Designing a minibinder against a DUF6970 domain-containing protein

The target is a DUF6970 domain-containing protein from Bacteroidota.

Target sequence: MRALVLLFLTSTLALTAASCEKIEVAGGTPKCIEKEIREFNQTSSCDDASVSEYWFQNKTVFTFEPGTCGADMATPVYDAKCNRLGSLGGIQGNTKINGEDFSNAEFVRVVWEK

Starting binder, the first baseline: WIIQQLIRELIQLREQIMQIRMQLAQIKAAAKSGGSSSQERRERRQRKQELQHQLQQLKFRYRFVLRQLRQALQ

Co-folded model of the target and the binder:
Amino acid sequence: MRALVLLFLTSTLALTAASCEKIEVAGGTPKCIEKEIREFNQTSSCDDASVSEYWFQNKTVFTFEPGTCGADMATPVYDAKCNRLGSLGGIQGNTKINGEDFSNAEFVRVVWEK
Amino acid sequence: WIIQQLIRELIQLREQIMQIRMQLAQIKAAAKSGGSSSQERRERRQRKQELQHQLQQLKFRYRFVLRQLRQALQ
Repeated sequence: MRALVLLFLTSTLALTAASCEKIEVAGGTPKCIEKEIREFNQTSSCDDASVSEYWFQNKTVFTFEPGTCGADMATPVYDAKCNRLGSLGGIQGNTKINGEDFSNAEFVRVVWEK
Repeated sequence: WIIQQLIRELIQLREQIMQIRMQLAQIKAAAKSGGSSSQERRERRQRKQELQHQLQQLKFRYRFVLRQLRQALQ
């Protein structure tokens, strides 16, 4: 009985490892953003979290969108060198990054979705 | 009254989000079947990007409305 349970548990672990927990990040995404996405995939609580690319203030930026499972969740914004520029939403409902309303940003694409 | 309006808006946003996710899944399935021309691939990419943009706007609105609902319940 115990031996069968142990074999079953090890088989389950092997199946999850063999299923490959790889993430699919759009080509051309900076390597440091890809690393942040791997951590965001691990730490985010919503099953509809995503990362999007925008053109904002004459540069490429990335929004780490937490999903729709919580009311006051913030959306961190990073540049292509992984400097944190600020966050959107949260308890205060912030709409500005570097003094400019993010509604002015031009959407480019989603680079990752959970 | 206000709470009921916010709940109705959340339900509508959820339905719109689900519709867009279904369309994105259809585009993903079509891309895997292969046999597409370069024009067809370009049109699918453009449609995908448009739907992804709409989806992100709807999710932003959803979080905004959800925050308003939490504040109204305090």

The complexes and the outcomes described here all come from a structure prediction model; no binding has been measured in an assay.

Trial 1 makes two replacements in the binder's second helix, Q56M + Y62W. The pair underperforms the baseline in silico by a wide margin, so the baseline stays. In the baseline, binder Gln56 hydrogen-bonds to target Ser50 and packs against Val110, while binder Tyr62 lies against Thr68. With both changed, the model finds no dependable placement for the binder. Methionine cannot replace glutamine's hydrogen bond, which may contribute, but the bulkier tryptophan arrived at the same time and the two effects can't be separated.

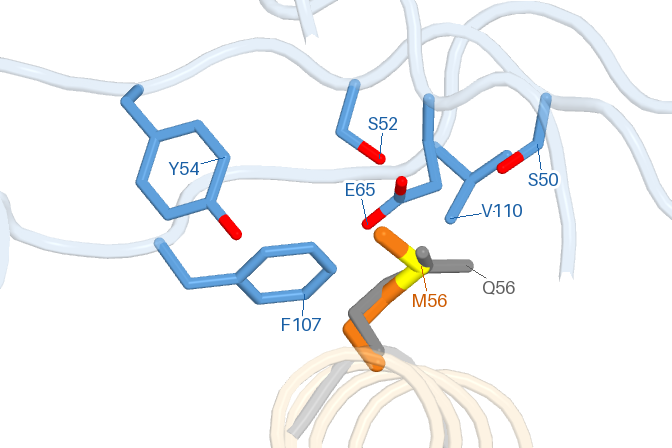
Q56M from trial 1, with the old side chain in gray, the new one in orange and target residues Ser50, Ser52, Tyr54, Glu65, Phe107 and Val110 in blue. Throughout, dashed lines are the polar contacts of just the one model drawn; the text counts only contacts that most of the models share.

Trial 2 tests H53K + L66A, also on helix 2. The result is a predicted binder about as good as the baseline, which is kept. Lys53 still packs on target Phe107, as His53 did. Ala66 keeps Leu66's contact with Ala71 but loses the one with Gly70, as expected of a smaller side chain. Binder Phe60, unchanged, now reaches target Glu65 and Leu88, which may offset that loss.

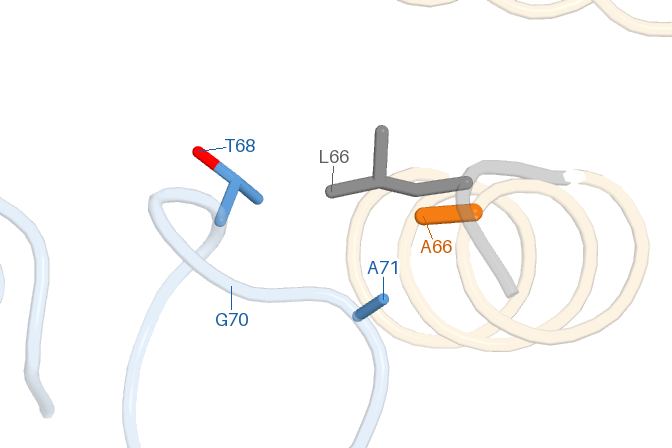
L66A from trial 2, shown with target residues Thr68, Gly70 and Ala71.

Trial 3 is a single replacement on helix 2, R63Y. It is predicted to destabilize the complex severely, and the baseline remains. Arg63 packs on target Pro66 and hydrogen-bonds to the backbone of Gly67, in a loop. With tyrosine there, the modelled complex loses its defined arrangement. A likely reason is that tyrosine has neither arginine's positive charge nor its long, flexible reach.

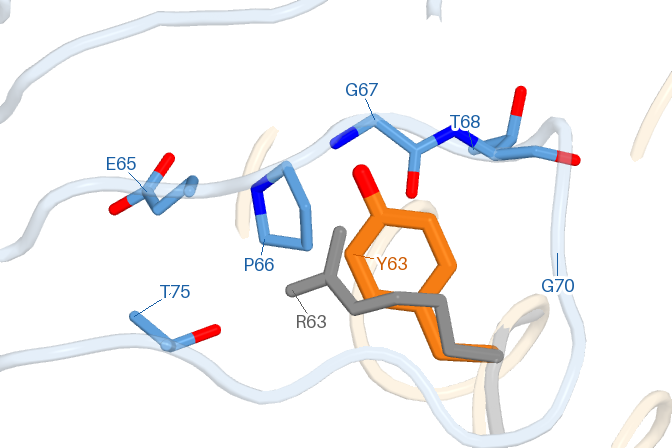
R63Y from trial 3, laid onto the baseline's pose, with target residues Glu65, Pro66, Gly67, Thr68, Gly70 and Thr75.

Trial 4 returns to position 62 with Y62F, which removes only the tyrosine's hydroxyl group. Predicted affinity is essentially unchanged, and the baseline is not replaced. Phe62 packs on target Thr68 just as Tyr62 does, suggesting that the aromatic ring matters more here than the hydroxyl. Binder Gln56 loses its packing on Val110, with no visible cost to the prediction.

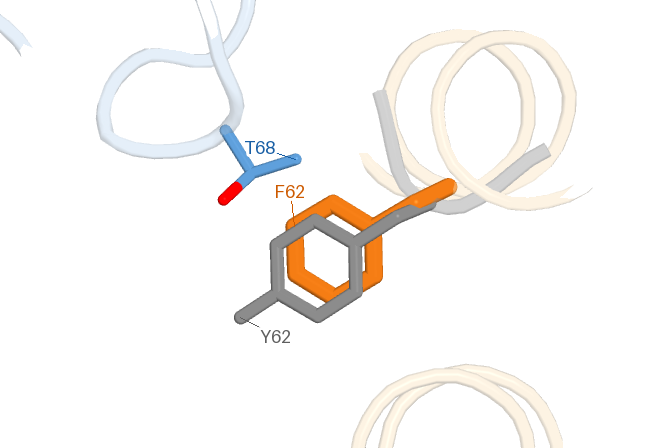
Y62F from trial 4, beside target residue Thr68.

Trial 5 combines three helix 2 replacements, Q56L + K59E + R63E. The triple change is a far poorer predicted binder, and the baseline carries on. Besides the contacts of Gln56 and Arg63, it disturbs Lys59, which hydrogen-bonds to the backbone of target Asp48 and packs on Asp48 and Thr68. No reliable interface is modelled afterwards. Two positive charges have become negative, one of them beside the acidic Asp48, so repulsion is a plausible cause, though the trial cannot apportion the damage.

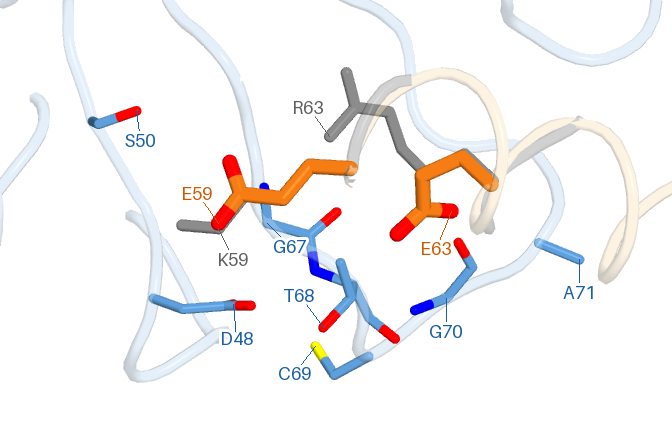
R63E and K59E from trial 5, laid onto the baseline's pose, with target residues Asp48, Ser50, Gly67, Thr68, Cys69, Gly70 and Ala71.

Trial 6 places glutamates on both helices, R14E + Q49E. The pair is expected to reduce affinity, plainly but not drastically, and is not adopted. In the baseline, Arg14 on helix 1 makes only slight contact with target Thr68, and Gln49 on helix 2 only grazes Phe107 and Val108. Glu14 loses its contact altogether, and Glu49 keeps just a light touch on Phe107. These contacts are too small to explain the drop with confidence.

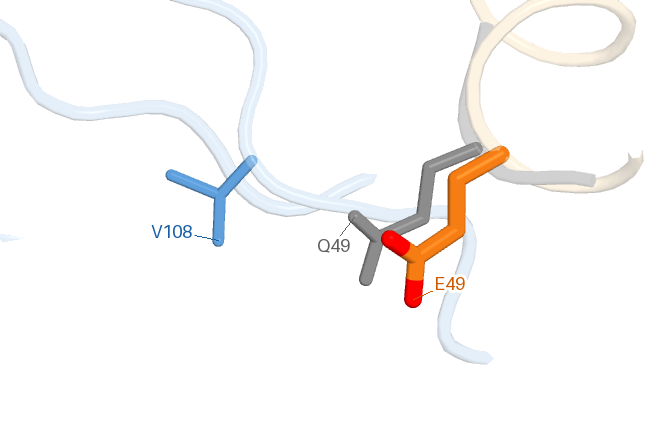
Q49E from trial 6, beside target residue Val108.

Trial 7 exchanges one basic residue for another at two helix 2 positions, K59R + R70K. Even so, it underperforms in silico by a large margin, and the baseline holds. Lys59 has its contacts with Asp48 and Thr68; Arg70 packs on target Ala71 and forms a salt bridge with Asp72. Neither set survives in a dependable model. Charge is conserved at both sites, so charge alone cannot account for the result; the different size and shape of the side chains may matter, at one site or both.

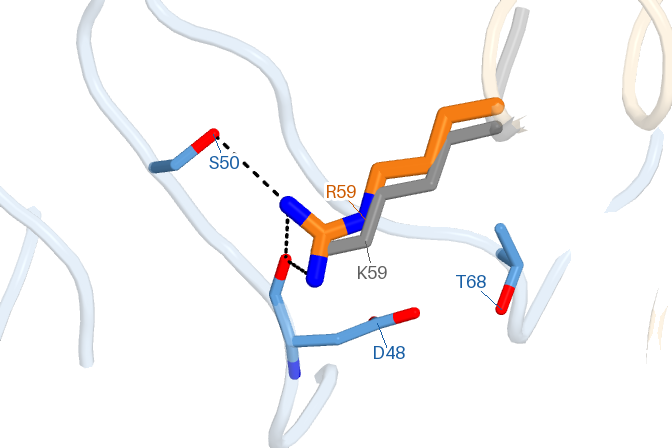
K59R from trial 7, with target residues Asp48, Ser50 and Thr68.

Trial 8 tries the largest aromatic at position 63, R63W. The complex is again predicted to be strongly destabilized, and the baseline stays. Tryptophan offers plenty of surface but no positive charge, and the model no longer supports a defined interface. The inference from R63Y extends to this replacement: an aromatic ring does not make up for arginine beside Pro66 and Gly67.

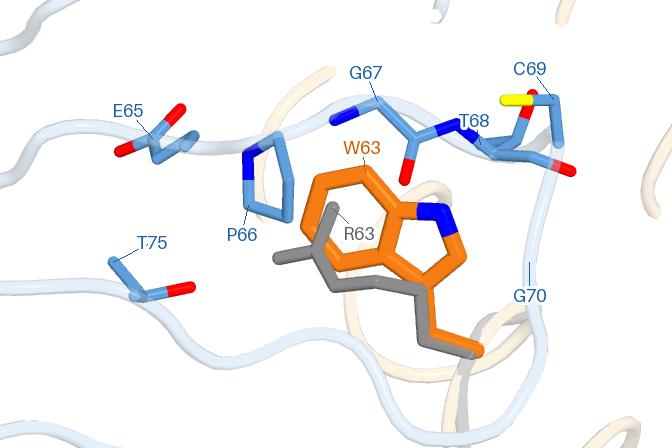
R63W from trial 8, laid onto the baseline's pose, with target residues Glu65, Pro66, Gly67, Thr68, Cys69, Gly70 and Thr75.

Trial 9 pairs Y62Q + L66F on helix 2. This is a much poorer predicted binder, and neither replacement is kept. The baseline's Tyr62 contact with Thr68 and Leu66 contacts with Gly70 and Ala71 have no trustworthy counterpart. Glutamine gives up the aromatic ring at 62, while phenylalanine adds bulk at 66. Either could be harmful, and the trial does not show which.

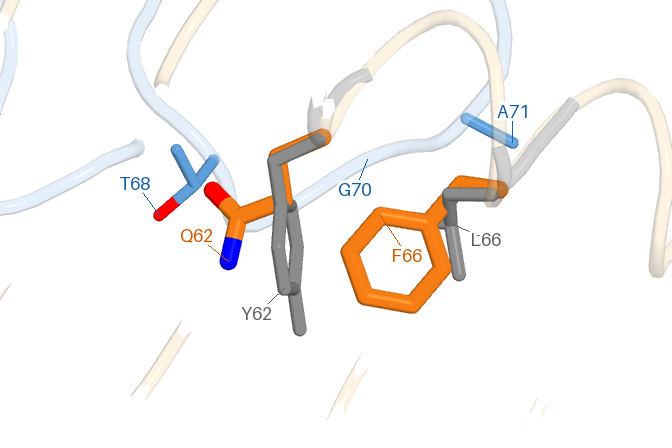
L66F and Y62Q from trial 9, laid onto the baseline's pose, with target residues Thr68, Gly70 and Ala71.

Trial 10 combines R44H + Y62F. It matches the baseline in silico, no better and no worse to any meaningful degree, so the baseline is retained. Position 44 lies on helix 2 but has no lasting contact with the target, before or after. Phe62 once more packs on Thr68, in keeping with an aromatic ring being sufficient there.

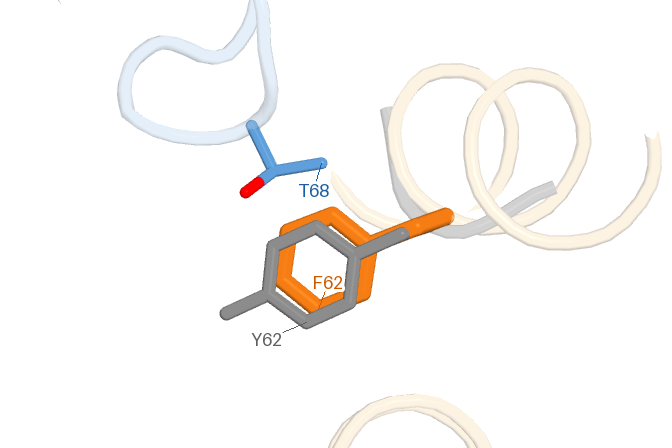
Y62F from trial 10, beside target residue Thr68.

Trial 11 is a single replacement on helix 2, F60W. It outperforms the baseline in silico and becomes the new baseline. Phe60 has no lasting contact with the target, whereas Trp60 packs on Glu65, Thr75 and Leu88, all on target strands. Tryptophan's larger aromatic surface probably lets it fill space that phenylalanine leaves open.

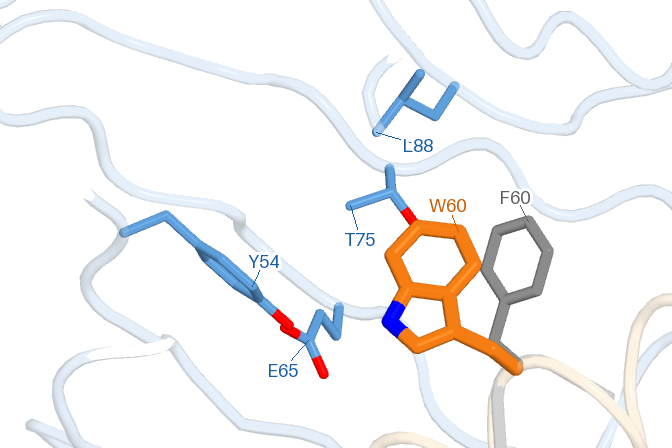
F60W from trial 11, with target residues Tyr54, Glu65, Thr75 and Leu88.

Trial 12 brings in R21K on helix 1 and Q52E + Q71R on helix 2. The trio is expected to enhance affinity, and all three carry forward. Glu52 packs on target Phe107 and Val110 and hydrogen-bonds to the backbone of Val110, where Gln52 only packed on Val110. Arg71 gains a hydrogen bond to the backbone of Ile91. Lys21 still just brushes Asp48. Elsewhere, Arg14 now hydrogen-bonds to Thr68, while Arg70 loses its packing on Ala71. The added polar contacts at 52 and 71 are reasonable candidates for the gain, but the share of each is unknown.

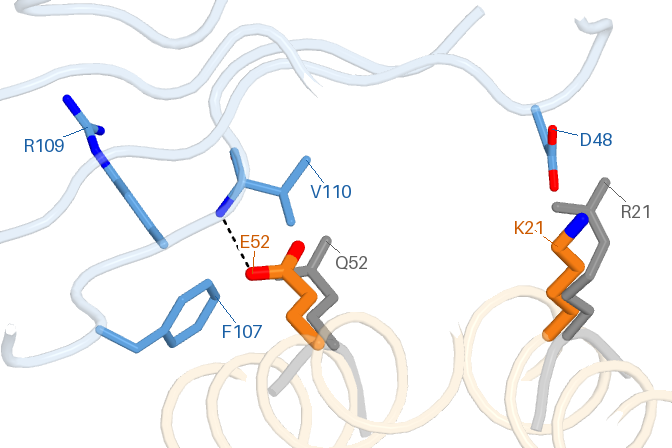
Q52E and R21K from trial 12, with target residues Asp48, Phe107, Arg109 and Val110.

Trial 13 joins W1G, in the loop at the binder's start, with R70K on helix 2. The combination is a better predicted binder, and both replacements enter the baseline. Residue 1 has no lasting target contact either way. Lys70 keeps the salt bridge with Asp72, as its positive charge allows, and packs on Ala71. Trp60 loses its contact with Thr75. The contacts do not settle which replacement brings the improvement.

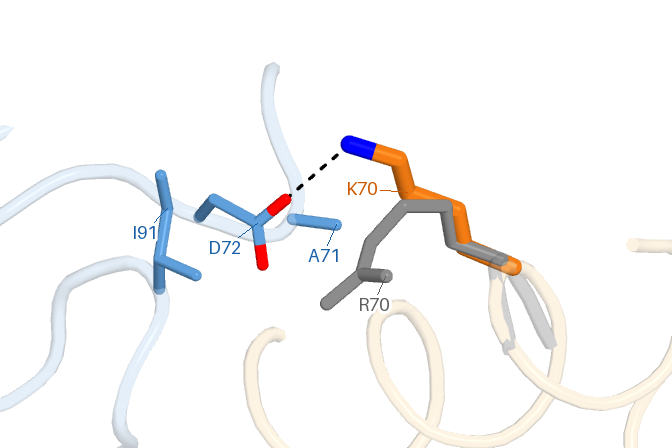
R70K from trial 13, with target residues Ala71, Asp72 and Ile91.

Trial 14 changes one residue on helix 2, Q56E. It is predicted to destabilize the complex badly, and the baseline stands. Gln56 now packs on target Glu65 as well as Val110, and still hydrogen-bonds to Ser50. Glutamate is close to glutamine in size but negatively charged, so repulsion from Glu65 is a likely reason that no stable interface is modelled.

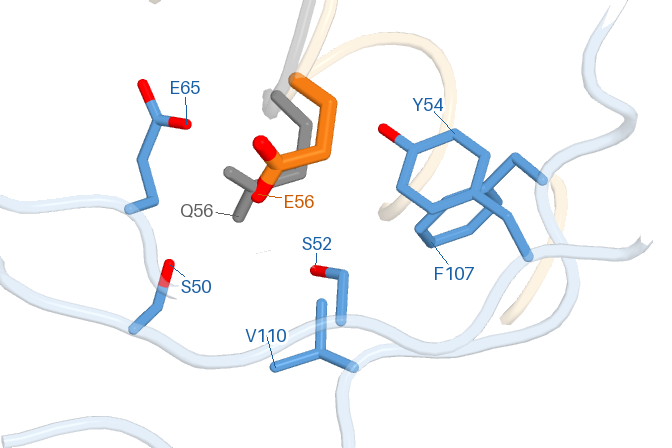
Q56E from trial 14, with target residues Ser50, Ser52, Tyr54, Glu65, Phe107 and Val110.

Trial 15 tests H53K + Q56L. The outcome is level with the baseline, which is kept. Lys53 packs on Phe107 as histidine did. Leu56 gives up the Ser50 hydrogen bond and packs on Glu65 and Phe107. Meanwhile Lys59 gains a salt bridge with Asp48, Arg63 gains one with Glu65, and Trp60 regains Thr75. These may compensate for the lost hydrogen bond.

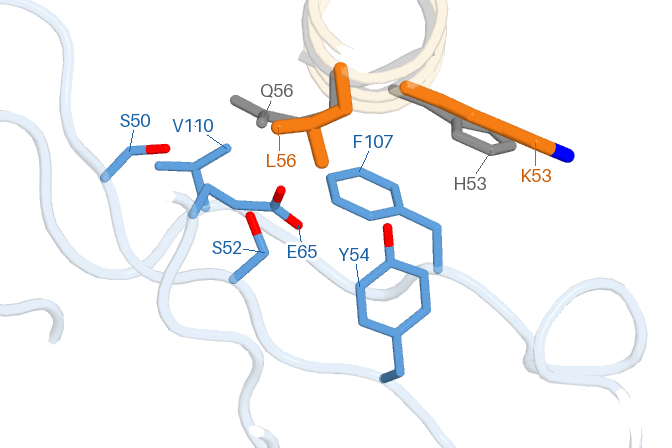
Q56L and H53K from trial 15, with target residues Ser50, Ser52, Tyr54, Glu65, Phe107 and Val110.

Trial 16 makes Q56L alone. Its predicted affinity is also about equal to the baseline's, so glutamine remains. The same leucine contacts and the same two salt bridges appear, which ties them to Q56L rather than to H53K. An uncharged, greasy side chain seems tolerable beside Glu65, even without the hydrogen bond to Ser50.

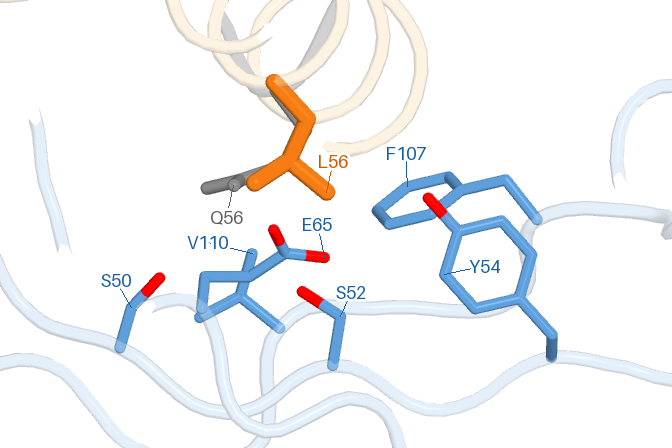
Q56L from trial 16, with target residues Ser50, Ser52, Tyr54, Glu65, Phe107 and Val110.

The best design overall is the baseline set in trial 13, carrying F60W, R21K, Q52E, Q71R, W1G and R70K. It is predicted to be a far better binder than the starting design.

Final binder: GIIQQLIRELIQLREQIMQIKMQLAQIKAAAKSGGSSSQERRERRQRKQELEHQLQQLKWRYRFVLRQLKRALQ

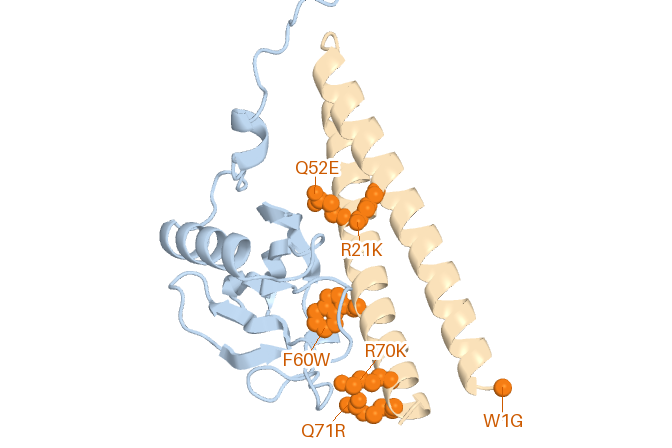
The whole final complex, with the target in pale blue, the binder in pale orange and the side chains that differ from the start as orange spheres.

What this target wants, as far as the predictions show, is a second helix with a different demand at each position. Position 63 favors arginine: tyrosine and tryptophan each fail alone, and glutamate fails in company. Position 59 favors lysine, though its replacements were tested only in combinations. Position 60 rewards the broad surface of tryptophan, and position 62 accepts tyrosine or phenylalanine. Position 56 takes glutamine or leucine but not glutamate, which would sit near the target's Glu65. Position 66 suits a small or medium greasy residue, with phenylalanine in doubt. Position 53 accepts histidine or lysine against Phe107. A positive charge at 70 can pair with Asp72, while glutamate at 52 and arginine at 71 can reach the target's backbone; these came in as part of combinations, so their individual value is unproven. Above all, the predictions favor keeping negative charge away from positions 56, 59 and 63, and not assuming that a bigger side chain, or one of like charge, will fit.